# Side-chain recognition in a nanobody designed against acyl carrier protein

The target is a bacterial acyl carrier protein.

Target sequence: MSVNLETVARQKLAAVLTSPVEIGLLDADANMRDAYGLTSLNKILFITSLCQEAGINLTGLTEGDLAHMNTLGDVIRILAPLVDAPAVNHLQGA

Starting nanobody sequence: EVQLVESGGGVVQPGGSLRLSCAASGFTSGPLAMYWYRQAAGIERELIASIGRGGGTSYVDSVKGRFTISRDNSENTMYLQMNSLRAEDTGLYYCAAIGLDGGRRLAQYWGQGTLVTVSS

Folding the sequences together gives this model.
């Protein structure tokens, strides 16, 4: 069963924004901080929730990967290679 | 090794208050973000509050105005002040953190949870 990464990414980004935005109207090339007010805290929450939903292992990401996620397009590009990698389920390790 | 240790849970009457603590150890530069989650019986674990290294906060609507998250950066300790507690606040409360492992990769860490019971 494949995951539509762009659809999930749009949903998770919209969920962390302070102002409502229709997910279809999110501009994948816009800087998320500048266009949508995405804070550093909410960026981390966005990426964490997206990885959880898409089954992506967070340990596949570096600090540099976060720094390069400035647009929704960047997020999709960086995460796409990780979608089918074996996952370590850190949510159950609590 | 990174550890998160929650404390402060207990039994309280409706309308009461509790203060939860989460002591974080083993981070070289401290976590990027810390969170409180709760889990009621038979329900999925729910994020309720978050706090960033810079002090920015976010809350879900069901706890806004009643719960306050805070962070003591000098002690790497996060707190959750819970006021006006309700029966539906009963559950296991988990501390979570996002930080970097020794190889500069992202990692999510969890505490063991502390039980809060609001008894009518």
């Amino acid at each position: 069963m494949s995951v539509n990464l762009e659809t999930v990414a749009r949903q998770k980004l919209a969920a962390v924004l302070t102002s409502p935005v229709e997910i279809g109207l999110l501009d994948a090339d816009a800087n998320m901080r500048d266009a949508y007010g995405l804070t550093s805290l909410n960026k981390i929450l966005f990426i964490t929730s997206l990885c959880q939903e898409a089954g992506i292992n967070l340990t596949g990401l570096t600090e540099g990967d976060l720094a390069h996620m400035n647009t929704l397009g960047d997020v999709i590009r960086i995460l796409a290679p990780l979608v089918d990698a074996p996952a370590v389920n850190h949510l159950q390790g609590a | 090794e990174v550890q998160l240790v929650e404390s402060g849970g207990g039994v309280v009457q409706p309308g009461g208050s509790l203060r939860l603590s989460c002591a974080a150890s083993g981070f070289t530069s401290g976590p990027l973000a810390m969170y409180w989650y709760r889990q009621a019986a038979g329900i999925e674990r729910e994020l309720i509050a978050s706090i960033g290294r810079g002090g920015g906060t976010s809350y879900v609507d069901s706890v806004k105005g009643r719960f306050t998250i805070s962070r003591d950066n000098s002690e790497n300790t996060m707190y959750l002040q819970m006021n006006s507690l309700r029966a539906e606040d009963t559950g296991l409360y988990y501390c979570a953190a996002i930080g970097l492992d020794g190889g500069r990769r992202l990692a999510q860490y969890w505490g063991q949870g502390t039980l809060v019971t609001v008894s009518s």

All structures and outcomes described here are computed predictions, and none has been checked by experiment.

## 1. S58D

The mutation S58D, in the nanobody's CDR2, gives a higher predicted affinity. Serine and aspartate alike only graze target L41 and N42, so the contacts do not explain the gain, although a carboxylate may suit the neighboring asparagine amide. This candidate becomes the parent sequence, on which further mutations are made and against which they are judged.

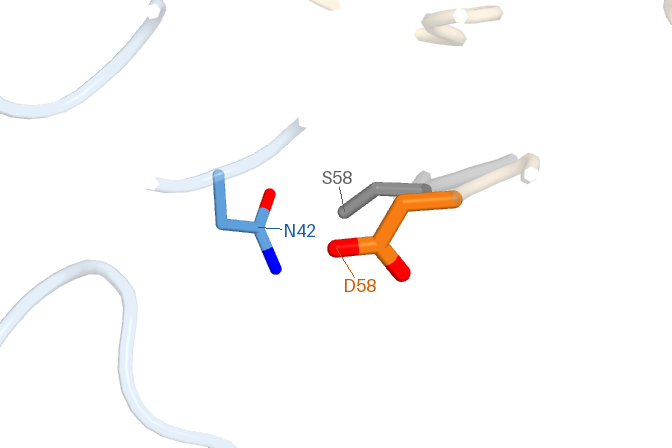
Binder S58D beside target N42, with the old side chain in gray, the new one in orange and the target residue in blue. Here and below, any dashes link polar atoms that lie close in one sampled model; the text counts only contacts that most of the models share.

## 2. R104Y

With R104Y in CDR3, the candidate is expected to be a far weaker binder. Binder R104 forms a backbone-to-backbone hydrogen bond with target E63, whereas tyrosine finds no lasting contact. The nanobody shifts, and its A33 no longer rests against target I44. Since tyrosine has the same backbone groups, its ring may act indirectly, by changing how the loop lies.

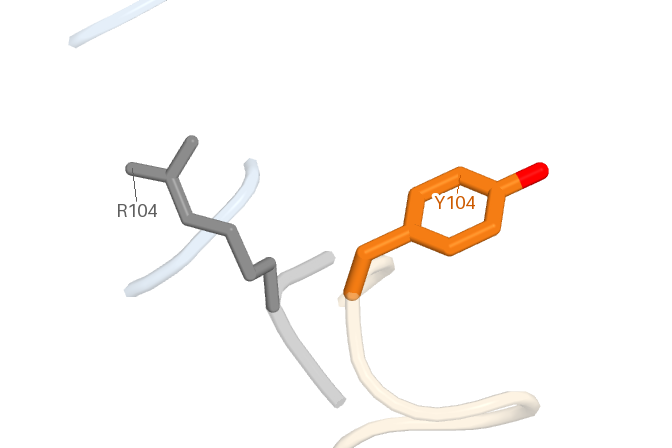
Binder R104Y, with the old binder superimposed on the new pose and no target residue near enough to draw.

## 3. G56V

The calculation disfavors G56V in CDR2. Glycine makes only glancing contact with target L41, while valine packs against it. Pairing two aliphatic groups is usually helpful, but the branched valine may restrict the backbone at a cost that the contact does not repay.

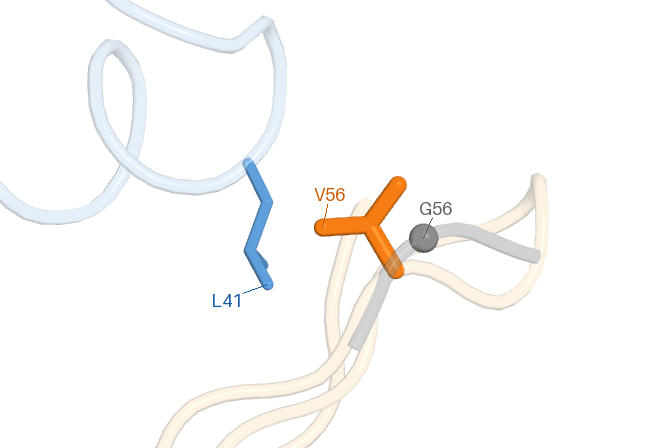
Binder G56V next to target L41.

## 4. G56E

Predicted affinity is higher with G56E. Glutamate also lies against target L41, while the backbone hydrogen bond between binder R104 and target E63 is lost. Because valine reaches the same leucine without benefit, packing alone is an unlikely explanation. Glutamate may fit because its methylene groups meet the leucine while its charged tip stays hydrated. G56E joins S58D in the parent sequence.

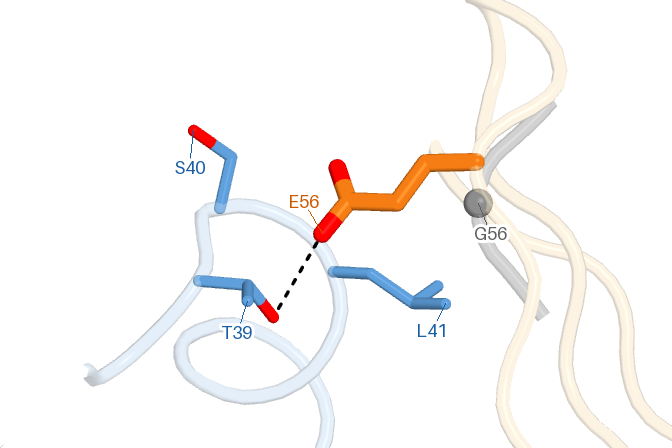
Binder G56E with target T39, S40 and L41.

## 5. G102P

The CDR3 mutation G102P is favored by the calculation. Neither residue holds a steady contact with the target, and binder Y35 loses its packing against target L45, so the contacts offer no reason for the gain. Proline limits backbone rotation and may hold the loop nearer its bound shape. The parent sequence now carries S58D, G56E and G102P.

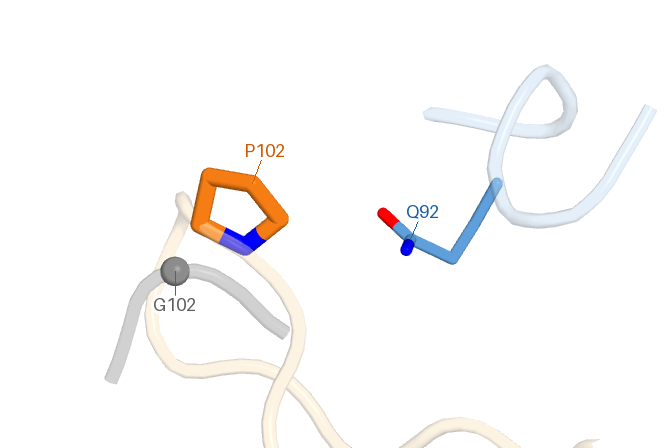
Binder G102P shown with target Q92.

## 6. R105S

Predicted affinity is much lower with R105S in CDR3. Arginine lies against target T59 and hydrogen-bonds to its backbone; serine merely brushes target N57, L58 and T59.

The nanobody moves, and its L32 and Y35 gain contacts along target L41, I44 and L45. In exchange, binder A33 leaves target I44, and hydrogen bonds from binder D58 to target N42 and from binder L106 to target L61 disappear. The arginine thus appears to help set the whole binding orientation, and it is retained.

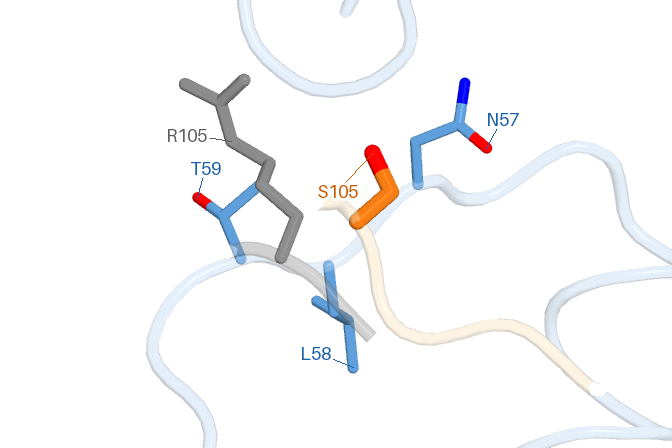
Binder R105S near target N57, L58 and T59, with the old binder overlaid on the new pose.

## 7. S50V

S50V, in CDR2, is strongly disfavored by the calculation. Serine sits against target L41, and valine reaches target L45 as well. Although binder L100 gains contact with target E63, binder R53 loses its salt bridge to that glutamate. Also gone are the hydrogen bond from binder D58 to target N42 and the packing of binder I98 against target T48. Even modest added bulk may keep this helical surface from seating fully.

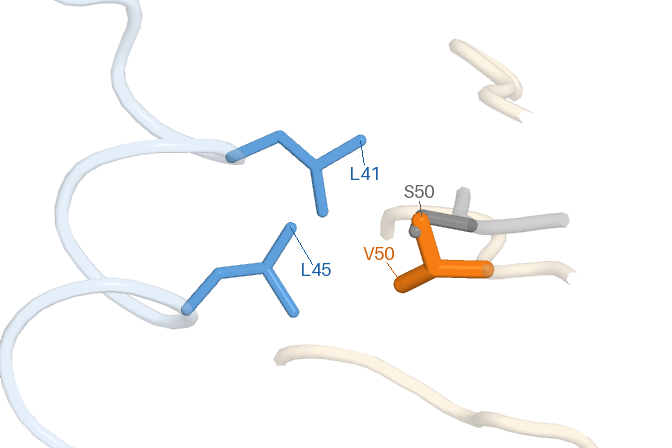
Binder S50V alongside target L41 and L45.

## 8. L106V

The candidate carrying L106V in CDR3 is expected to be a weaker binder. Valine keeps the leucine's packing against target L58, L61 and L66 and its backbone hydrogen bonds with target T59 and L61, and adds contact with target T62. No lost partner accounts for the decline. The shorter side chain may simply fill this hydrophobic patch less snugly.

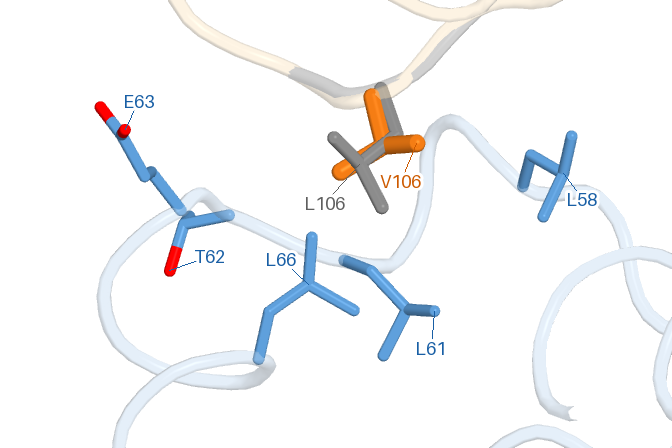
Binder L106V among target L58, L61, T62, E63 and L66.

## 9. A33Y

In CDR1, A33Y leaves predicted affinity far lower. Alanine rests against target I44, and tyrosine extends the contact to target L41. Binder Y35 regains target L45, but the salt bridge between binder R53 and target E63 breaks. A site suited to a methyl group probably cannot take an aromatic ring without disturbing its surroundings.

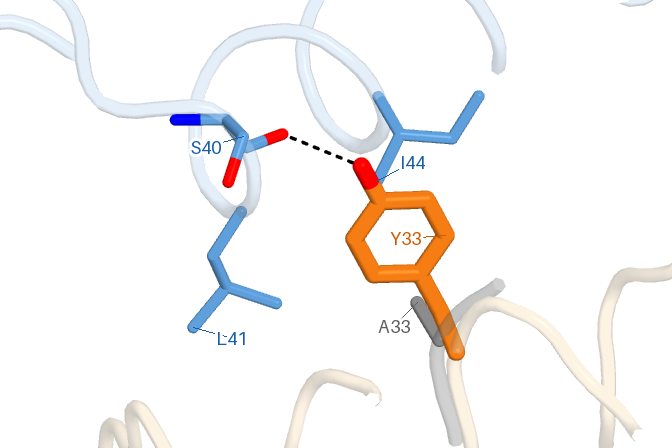
Binder A33Y with target S40, L41 and I44.

## 10. S50R

A much weaker binder is expected from S50R. Arginine keeps the serine's contact with target L41, adds target L45 and hydrogen-bonds to target N42. Meanwhile binder D58 loses its own bond to that asparagine, and binder R53 its salt bridge with target E63. Valine causes these same two losses despite very different chemistry, which points to size as the shared problem.

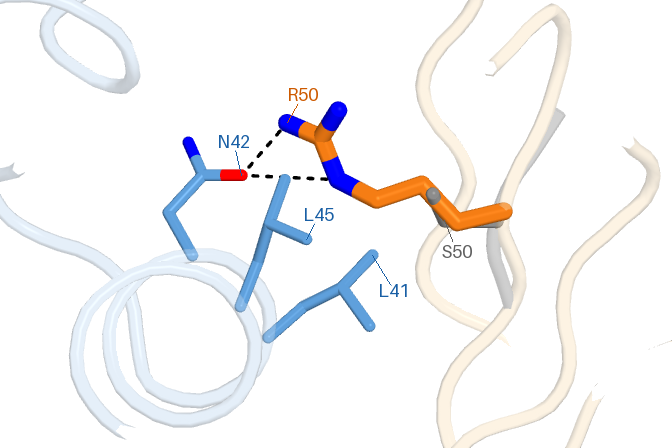
Binder S50R beside target L41, N42 and L45.

## 11. E56M

The mutation E56M lowers predicted affinity. Methionine preserves the glutamate's packing against target L41 and also meets target T39, but it carries no charge. Together with the valine result, this suggests that a polar tip at binder position 56 is worth more than extra hydrophobic contact, although no specific partner for the carboxylate is evident.

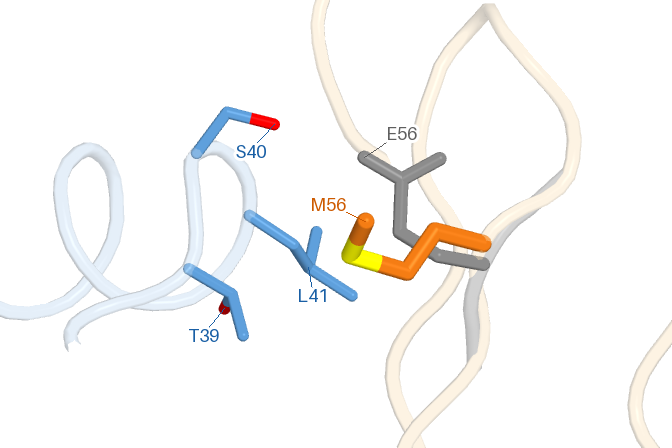
Binder E56M near target T39, S40 and L41.

## 12. R105Y

The calculation heavily disfavors R105Y. Tyrosine lies against target N57 and T59 but lacks the arginine's hydrogen bond to the T59 backbone. The nanobody repositions, with its Y35 meeting target L45 and its R53 parting from target E63. Both a small and a large replacement now give a shifted complex, so the hydrogen bond probably matters more than bulk.

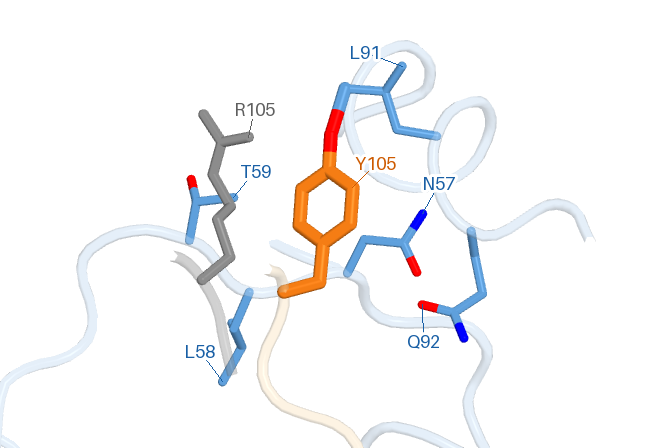
Binder R105Y with target N57, L58, T59, L91 and Q92, the old binder being superimposed on the new pose.

## 13. D101I

With D101I in CDR3, the nanobody is expected to bind more weakly. Aspartate only skims target T59, and isoleucine has no persistent target contact. At target E63, packing by binder L100 appears and the salt bridge from binder R53 vanishes. The effect seems indirect, perhaps reflecting a loop shape that the aspartate supports.

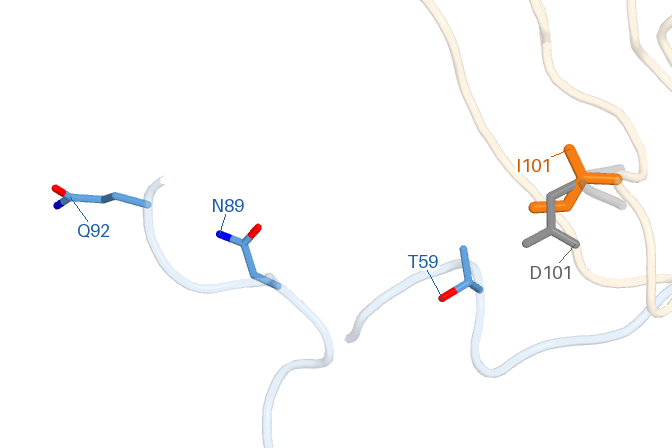
Binder D101I shown with target T59, N89 and Q92.

## 14. R104E

Predicted affinity is essentially unchanged by R104E. Both residues make only marginal contact with target T62 and E63, which may be why the charge reversal is tolerated. Binder D58 loses its hydrogen bond to target N42 with no evident net cost.

Unlike R104Y, this mutation is made in a parent that already lacks the backbone bond from binder R104 to target E63, so the contrast may reflect the background as well as the side chain. The parent sequence keeps its arginine.

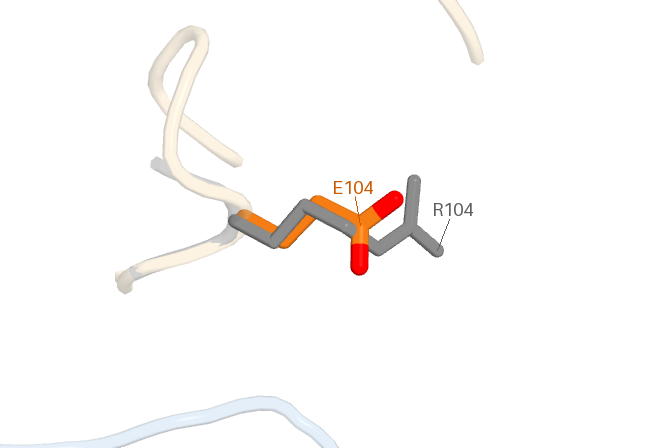
Binder R104E, with no target residue close enough to be shown.

## 15. E56G

The reversion E56G is disfavored by the calculation. Packing against target L41 dwindles to a slight touch, and renewed contact between binder Y35 and target L45 does not compensate. The preference for glutamate over glycine therefore holds with binder P102 in place.

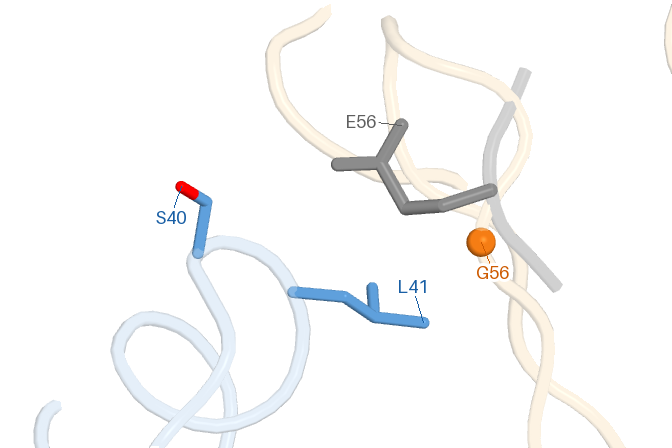
Binder E56G next to target S40 and L41.

## 16. Q108L

Q108L, in CDR3, is expected to give a far weaker binder. Glutamine lightly touches target L58, whereas leucine grazes target T48 and Q52 in a shifted complex. Binder Y35 gains contacts with target L41 and L45, and binder L47 with target V16.

Against this, binder A33 leaves target I44, binder L106 leaves target L58, and binder R53 loses its salt bridge to target E63. A hydrophobic residue at this margin may encourage a different, poorer orientation.

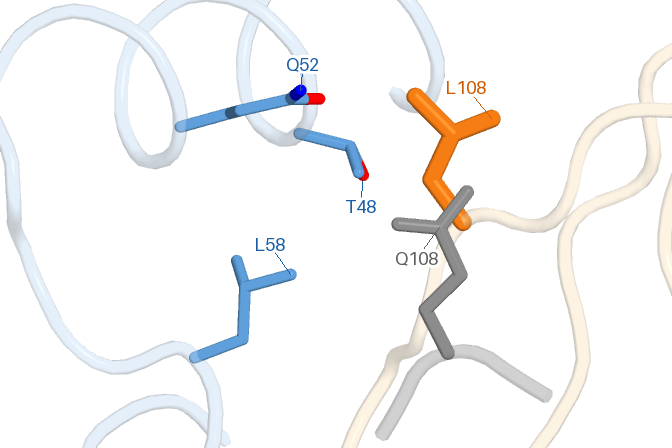
Binder Q108L near target T48, Q52 and L58, with the old binder overlaid on the new pose.

## What the predictions favor

The best candidate in the series combines S58D, G56E and G102P, and its predicted affinity is much higher than that of the starting nanobody.

Final nanobody sequence: EVQLVESGGGVVQPGGSLRLSCAASGFTSGPLAMYWYRQAAGIERELIASIGRGGETDYVDSVKGRFTISRDNSENTMYLQMNSLRAEDTGLYYCAAIGLDPGRRLAQYWGQGTLVTVSS

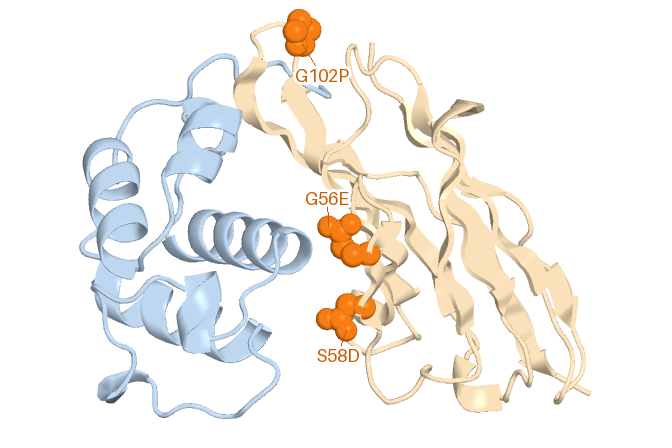
The whole final complex, with the target in pale blue, the binder in pale orange and the side chains that differ from the start as orange spheres.

Two target surfaces carry the modelled interface. On the helical face formed by target L41, I44, L45 and T48, binder S50 and E56 meet L41, binder A33 meets I44, binder L47 covers L45, and binder I98 spans I44 and T48. Here the predictions favor small side chains at binder positions 33 and 50 and acidic ones at 56 and 58, with D58 hydrogen-bonded to target N42 in the final complex.

The second surface runs from target L58 to L66. It is best served by leucine at binder position 106, which lies against the target's leucines and pairs with its backbone, and by arginine at 105, which bonds to the backbone of target T59. Binder R53 supplies a positive charge for target E63, and every candidate that loses this salt bridge is disfavored, although no mutation tests it directly. Elsewhere in the binder's CDR3, the predictions prefer proline at 102 and the polar residues at 101 and 108.

The changes to avoid in the binder are added bulk at 33 or 50, replacing R105, shortening L106, tyrosine at 104, and hydrophobic substitutions at 56, 101 or 108. Many disfavored candidates gain contacts, so the calculation appears to reward preserving the binding orientation and its polar links more than touching additional target residues.